Interviewer: The target is an archaeal DNA ligase D 3'-phosphoesterase domain-containing protein, possibly one domain of it: MPIFVVHSHFARNHHYDLRLEFNGALKSWAVPKEPPLNHGVKRLAIQVPNHPLSYAKFQGKIKEGYGKGIVKIWDKGTFKTISKSKNKIEVNFKGRKLKGRYALVLFRKPKQWLFFKEKI

The starting binder is a nanobody: DVQLQESGGGLVQAGGSLRLSCAASGSILSIDEIGWWRQAPGKEREFVARIRNSTSPKLADSVKGRFTISIDSAENTLALQMNRLKPEDTAVYYCFAFSGQLYWGQGTQVTVSS

This is the structural model for those sequences.
């Protein structure tokens, strides 16, 4: 089963990193606000470069660079892909916090997406 | 900290072969994930191949059947054998390792001429 992680990153600005396993790597988005737990809430998700798969296990201090700060695991688990295109990804999460059907929808090219829980 | 040093890059004609090597300062057997990513001009860095827990190789779909990844435990090195090279394989190839945190090498240039 493909894995996911949500990192809570206490950097200059506190944000979350959503990371989904596709094709041996972590497709990644920075989410400035807490991921939605209920339908009716849409979050900005900024696509960032993919990360190596084992980075999903990372917790700790990043000592230098633009990502300097403390990284904690906010949620983790597995997911099933419901559908995937260049503009939309639908998944079913099996996490501790993220559970059920979610969508990522590209709304402003090239890397601004909306992340939300679907009403199902 | 893990230090990584790539070697073996260069210029090769399409259809040719190259073998990249990555020397690691720590024991490769203690590394959770080690492998290769690449960055072509004007493109984002992309996954090429990795070994997890020294036994579980995975290759990107674009290189399956042409590239092979392996560990030489006696030399403590990671290798990438690249066969039937195409111009689209032209990139800087980076060795990476995850051991508590993520480490990258400096990169080695591979240029495939048509």
């Amino acid at each position: 089963m493909p894995i996911f992680v949500v990192h809570s990153h206490f950097a200059r600005n506190h944000h979350y990193d959503l990371r989904l396993e596709f094709n041996g790597a972590l497709k990644s988005w920075a989410v400035p606000k807490e991921p939605p737990l209920n339908h009716g809430v849409k979050r900005l998700a900024i696509q960032v470069p993919n990360h190596p798969l084992s980075y999903a296990k990372f917790q700790g201090k990043i000592k230098e660079g633009y990502g300097k700060g403390i990284v904690k695991i906010w949620d983790k688990g597995t997911f099933k892909t419901i559908s995937k295109s260049k503009n939309k990804i639908e998944v079913n999460f099996k996490g501790r916090k993220l559970k059920g059907r979610y969508a990522l929808v590209l709304f402003r090219k090239p890397k601004q997406w909306l992340f939300f829980k679907e009403k199902i | 900290d893990v230090q990584l040093q790539e070697s073996g890059g260069g210029l090769v004609q399409a259809g040719g072969s190259l073998r990249l090597s990555c020397a690691a300062s720590g024991s490769i057997l203690s590394i959770d994930e080690i492998g290769w990513w690449r960055q072509a001009p004007g493109k984002e860095r992309e996954f090429v191949a990795r070994i997890r827990n020294s036994t579980s190789p995975k290759l990107a779909d674009s290189v399956k059947g042409r590239f092979t990844i392996s560990i030489d435990s006696a030399e403590n090195t990671l290798a990438l054998q690249m066969n039937r090279l195409k111009p689209e394989d032209t990139a800087v190839y980076y060795c990476f390792a995850f051991s508590g945190q993520l480490y990258w090498g400096q990169g080695t240039q591979v240029t495939v001429s048509s």

Where do they meet?

Designer: The nanobody's framework and CDR loops cover target residues Asn50 to Phe58, a partly helical stretch, along with nearby Gly24 and Ala25. Every structure and outcome here is a computer prediction, not a measurement. Numbering runs sequentially along each chain, without an antibody scheme.

Interviewer: Each variant is compared with the best design so far, the parent sequence. What does mutating binder glycine 100 to tryptophan do?

Designer: Gly100, in CDR3, only grazes target Phe58. Computed binding goes down sharply, and the nanobody can no longer be placed reliably. A bulky, rigid ring may be hard to accommodate here.

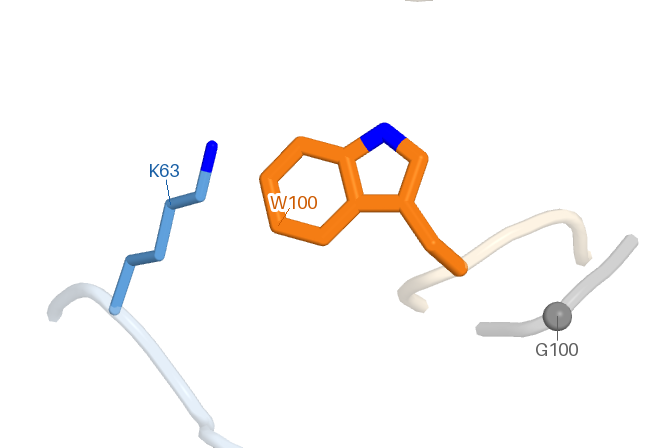
Glycine 100 to tryptophan near target Lys63, with the old residue gray, the new one orange and the target blue. These views use one predicted model apiece and draw its polar contacts as dashes; the text counts only contacts that most of the models share.

Interviewer: And aspartate 32 to serine?

Designer: Asp32, in CDR1, lightly touches target Ser54 and Lys57. With serine, computed binding goes far down, leaving no dependable pose. The negative charge may matter near that lysine, even without close contact.

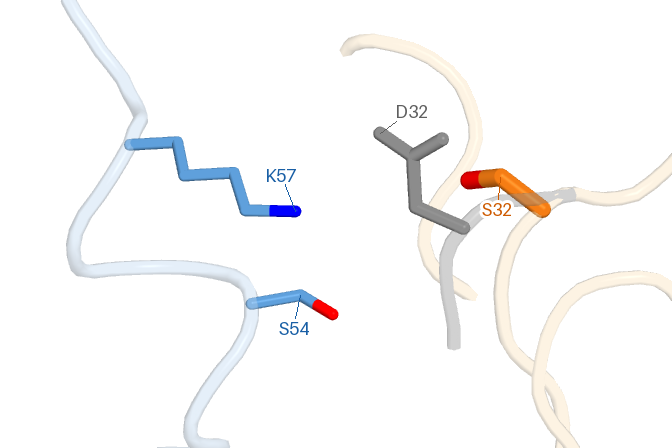
Aspartate 32 to serine, beside target Ser54 and Lys57.

Interviewer: What about phenylalanine 96 to serine?

Designer: This CDR3 ring rests against target Pro52. Computed binding goes down. Serine makes no lasting contact, and binder Trp104 and Arg52 lose their packing against target Pro52 and Leu53, respectively, although binder Arg50 gains a hydrogen bond to the target's Gly24 backbone. Aromatic rings pair well with proline, so Phe96 probably supports this whole patch.

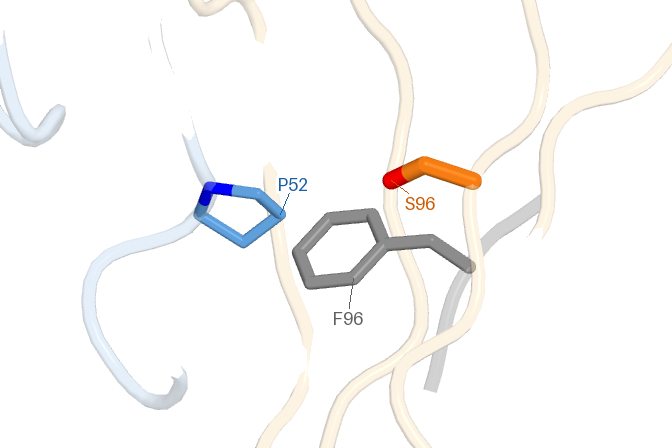
Phenylalanine 96 to serine, next to target Pro52.

Interviewer: Suppose we combine aspartate 32 to glycine, glutamate 33 to serine and phenylalanine 96 to tryptophan?

Designer: Asp32 skims target Ser54 and Lys57, and Phe96 meets target Pro52. Glu33, in CDR1, hydrogen-bonds to both backbone and side chain of target Ser54. Computed binding goes down steeply, with no trustworthy pose. Losing those bonds could contribute, but the three effects cannot be separated.

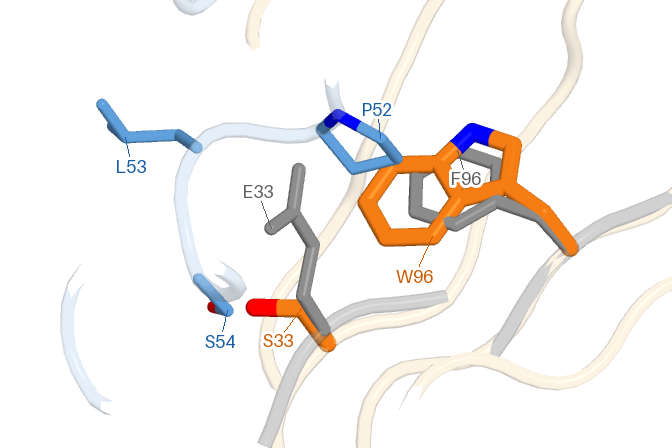
Glutamate 33 to serine and phenylalanine 96 to tryptophan, overlaid on the parent pose by target Pro52, Leu53 and Ser54.

Interviewer: How about glutamate 33 to glutamine, glycine 100 to serine and leucine 102 to tyrosine?

Designer: Glu33 bonds to target Ser54, Gly100 brushes target Phe58, and Leu102, in CDR3, lies against target Pro52. Computed binding goes down a long way, and the placement becomes uncertain. Glutamine removes a charge and tyrosine adds bulk, either of which might hurt.

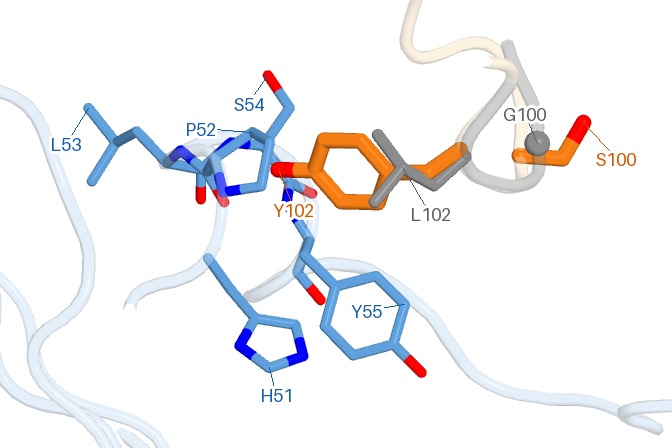
Leucine 102 to tyrosine and glycine 100 to serine, laid onto the parent pose with target His51 through Tyr55.

Interviewer: What happens with aspartate 32 to histidine, glutamate 33 to histidine and lysine 58 to threonine?

Designer: The two acids sit by target Ser54, while binder Lys58, in CDR2, leans on target Gly24. Computed binding goes far down, and no reliable complex emerges. Removing both negative charges near target Lys57 is a plausible cause, though not an isolated one.

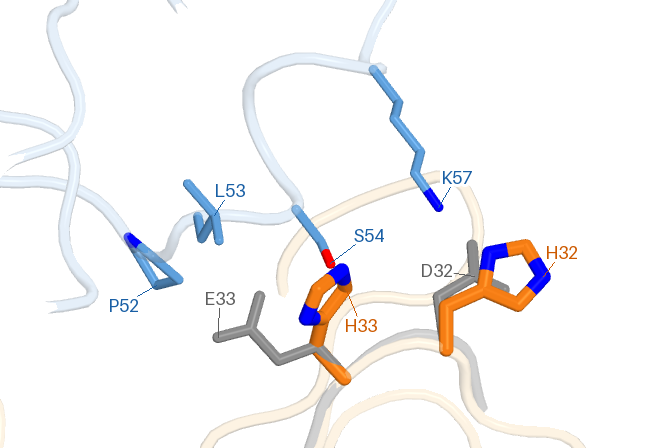
Glutamate 33 and aspartate 32 to histidine, overlaid on the parent pose near target Pro52, Leu53, Ser54 and Lys57.

Interviewer: And lysine 58 to glutamine alone?

Designer: That alters the same contact with target Gly24. Computed binding stays about level, so the parent sequence is retained. Glutamine hardly reaches Gly24, and binder Arg52 leaves target Leu53. However, binder Arg50 now meets that leucine and hydrogen-bonds to the Gly24 backbone, while framework Glu44 forms a salt bridge with target Lys111. These shifts may cancel out.

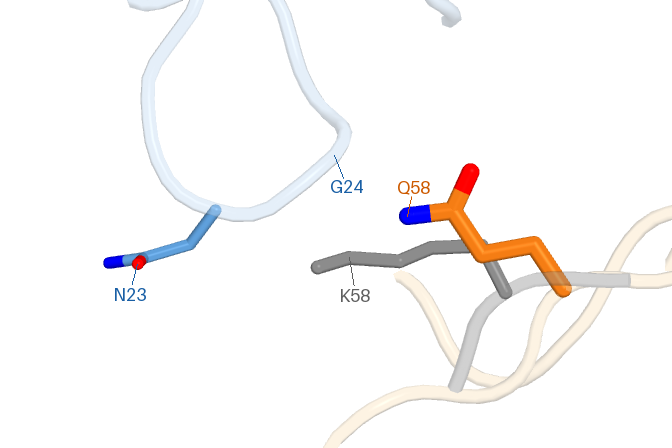
Lysine 58 to glutamine, beside target Asn23 and Gly24.

Interviewer: What does glycine 100 to asparagine do?

Designer: Gly100 makes only glancing contact with target Phe58. Computed binding is essentially unchanged, and the mutation is not kept. Asparagine touches just as lightly, suggesting that this position does not strictly need glycine.

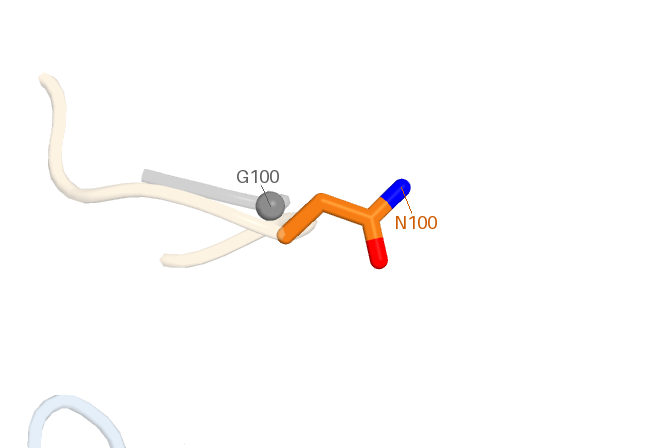
Glycine 100 to asparagine, with no target residue close enough to draw.

Interviewer: Take glycine 100 to alanine, glutamine 101 to leucine and leucine 102 to asparagine together.

Designer: In this CDR3 stretch, Gly100 grazes target Phe58, Gln101 sits against it, and Leu102 covers target Pro52. Computed binding goes down heavily, without a credible pose. A polar asparagine may suit the proline patch poorly, but its neighbours change too.

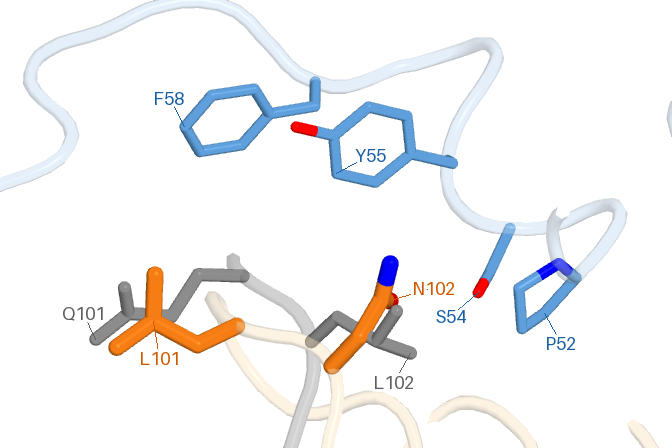
Leucine 102 to asparagine and glutamine 101 to leucine, with target Pro52, Ser54, Tyr55 and Phe58.

Interviewer: What of glutamate 33 to arginine, arginine 52 to phenylalanine and phenylalanine 96 to leucine?

Designer: Glu33 bonds to target Ser54, and Phe96 contacts target Pro52. Binder Arg52, in CDR2, touches target Leu53 and lies near the like charge of target Lys57. This variant sends computed binding far down, and its pose is unresolved. Any relief from repulsion may be outweighed by reversing the charge at 33 or losing the ring at 96.

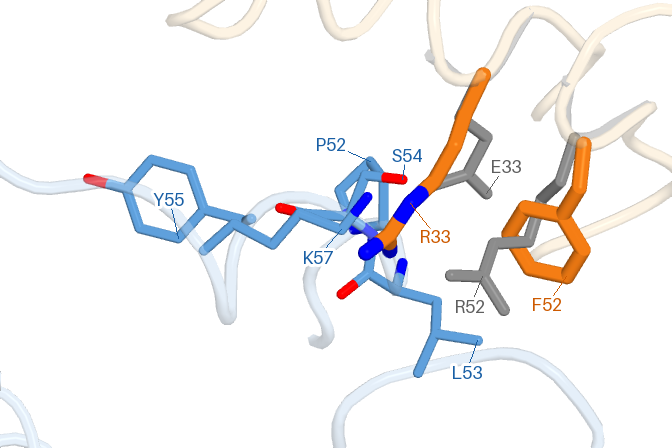
Glutamate 33 to arginine and arginine 52 to phenylalanine, laid onto the parent pose by target Pro52 through Tyr55 and Lys57.

Interviewer: And serine 99 to lysine?

Designer: Ser99, in CDR3, has no consistent contact with the target. Computed binding goes up, and this variant becomes the parent sequence. Lysine finds no steady partner either, and binder Arg52 loses its packing against target Leu53, so the contacts do not explain the gain.

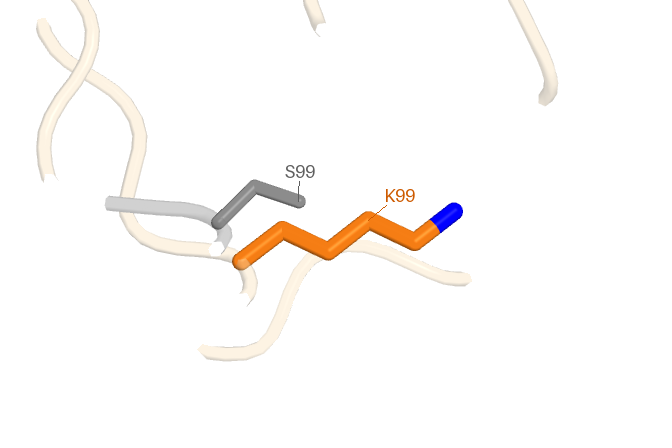
Serine 99 to lysine, with no target residue near enough to show.

Interviewer: With Lys99 in place, what about arginine 50 to aspartate, phenylalanine 98 to tyrosine and leucine 102 to aspartate?

Designer: Arg50, in CDR2, brushes target Gly24 and Leu53. Phe98, in CDR3, nestles against target Ser54, Tyr55, Lys57 and Phe58, while Leu102 meets target Pro52 and Tyr55. Computed binding goes down sharply, with no convincing placement. Burying a charge at 102 could be costly, though the other mutations may contribute.

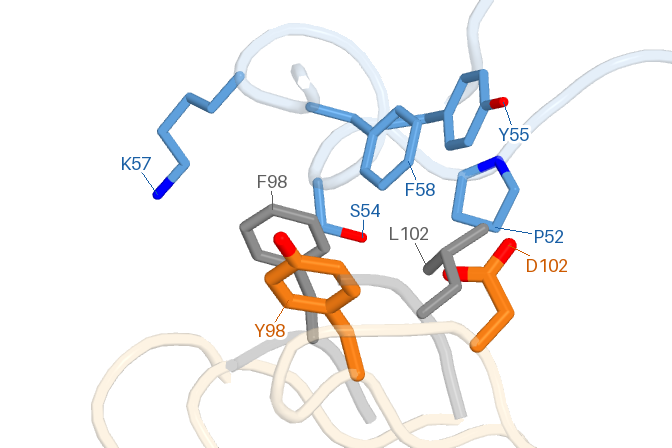
Phenylalanine 98 to tyrosine and leucine 102 to aspartate, among target Pro52, Ser54, Tyr55, Lys57 and Phe58.

Interviewer: How do aspartate 32 to glutamate, serine 56 to aspartate and glycine 100 to lysine fare?

Designer: In this parent sequence, neither Asp32 nor CDR2's Ser56 holds a steady contact, and Gly100 skims target Phe58. Computed binding goes up, and all three mutations carry forward. Glu32 lies against target Lys57 and forms a salt bridge with it, whereas Asp56 has no stable partner and Lys100 still only skims. Glutamate's extra reach is an attractive explanation, but no variant tests it alone.

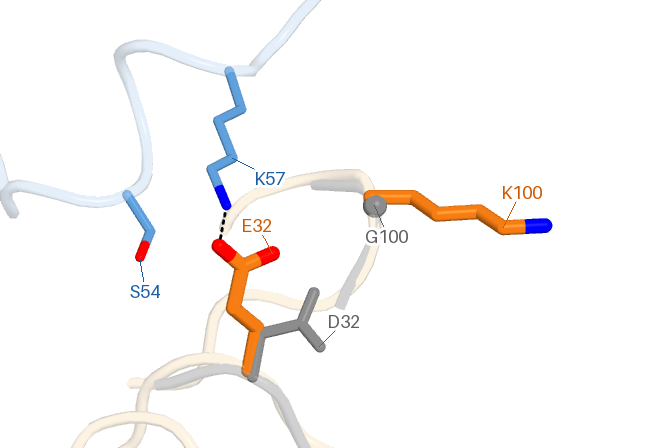
Aspartate 32 to glutamate and glycine 100 to lysine, with target Ser54 and Lys57.

Interviewer: What about binder lysine 58 to phenylalanine?

Designer: The lysine now rests on target Asn23 and Gly24. With phenylalanine, computed binding goes up, giving a new parent sequence. The ring touches the same two residues. Glycine leaves the backbone exposed, and a flat ring may cover it better than flexible lysine or glutamine.

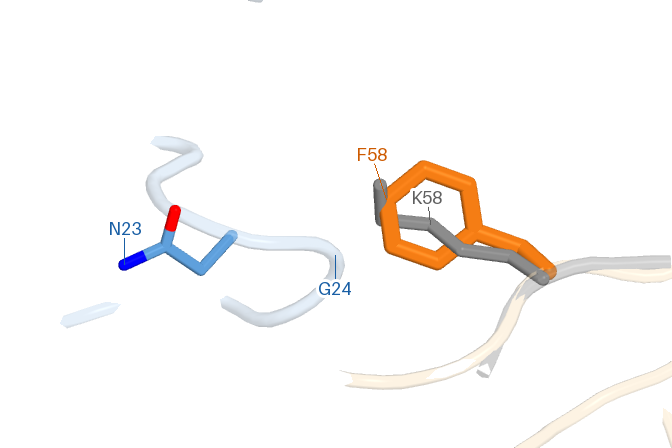
Lysine 58 to phenylalanine, beside target Asn23 and Gly24.

Interviewer: And glutamine 101 to serine?

Designer: Gln101 lies against the target's Phe58. Computed binding hardly moves, so glutamine stays. Serine keeps the contact, which suggests that a long side chain is unnecessary.

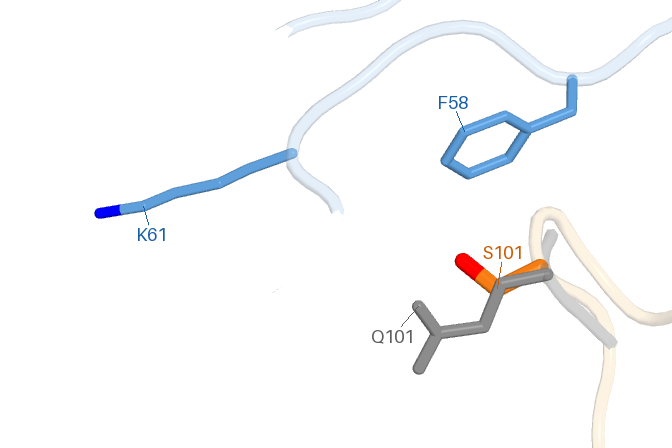
Glutamine 101 to serine, near target Phe58 and Lys61.

Interviewer: What about glutamine 101 to leucine?

Designer: Starting from that same contact with target Phe58, computed binding goes down. Leucine still touches the ring, so contact alone does not account for it. Since glutamine and serine perform alike, the position may prefer a polar group.

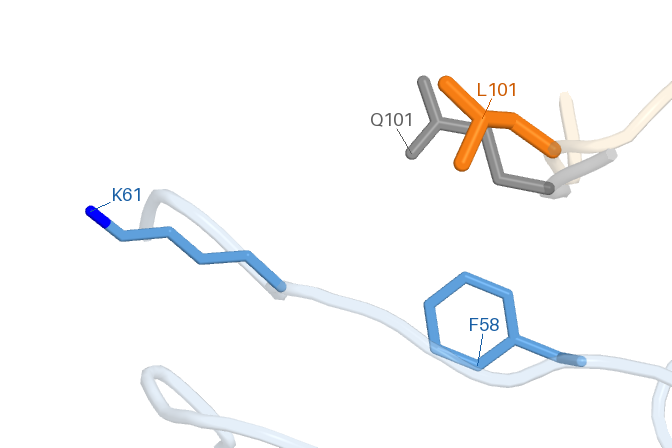
Glutamine 101 to leucine, near target Phe58 and Lys61.

Interviewer: And glutamate 33 to serine, phenylalanine 98 to methionine and leucine 102 to phenylalanine?

Designer: Glu33 hydrogen-bonds to target Ser54, Phe98 fits against target Ser54, Tyr55, Lys57 and Phe58, and Leu102 covers target Pro52 and Tyr55. Computed binding goes far down, leaving no reliable pose. The variant probably disturbs hydrogen bonding and packing together, so no single mutation can be blamed.

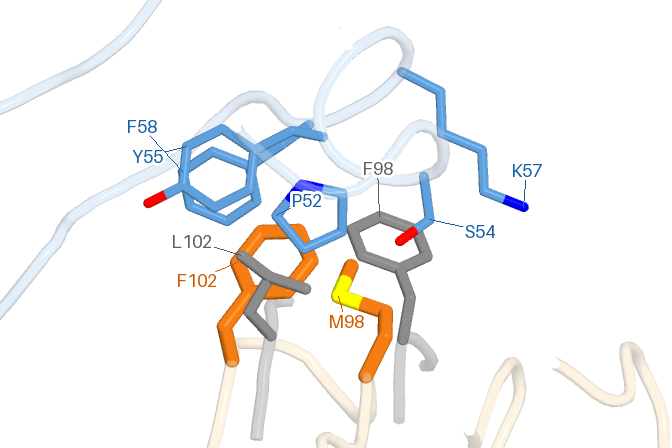
Phenylalanine 98 to methionine and leucine 102 to phenylalanine, among target Pro52, Ser54, Tyr55, Lys57 and Phe58.

Interviewer: Which design is best overall?

Designer: The one carrying Glu32, Asp56, Phe58, Lys99 and Lys100. Its computed binding is far above the starting design's, and its interface is predicted with confidence: DVQLQESGGGLVQAGGSLRLSCAASGSILSIEEIGWWRQAPGKEREFVARIRNSTDPFLADSVKGRFTISIDSAENTLALQMNRLKPEDTAVYYCFAFKKQLYWGQGTQVTVSS

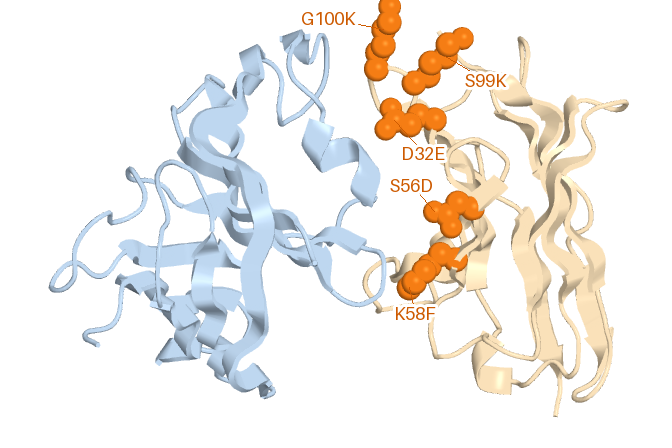
The final complex, with the target pale blue, the binder pale orange and side chains that differ from the start as orange spheres.

Interviewer: So what does this target want from a binder?

Designer: The predictions favor a nonpolar, largely aromatic cluster around target Pro52, made of binder Trp37, Phe96, Leu102 and Trp104, with binder Phe98 against the adjoining helix. They favor acids in CDR1, with Glu33 hydrogen-bonding to target Ser54 and Glu32 pairing with target Lys57. Binder Phe47 and Phe58 cover target Gly24, and binder Glu44 pairs with target Lys111. Lysine is favored at binder position 99, for unclear reasons, and a polar residue at 101.

On the binder, the predictions argue against serine at 32 or 96, tryptophan at 100 and leucine at 101. Every variant replacing Glu33 or Leu102 also has much lower computed binding. Those mutations always come with others, so keeping both residues is prudent, although neither is shown to be essential.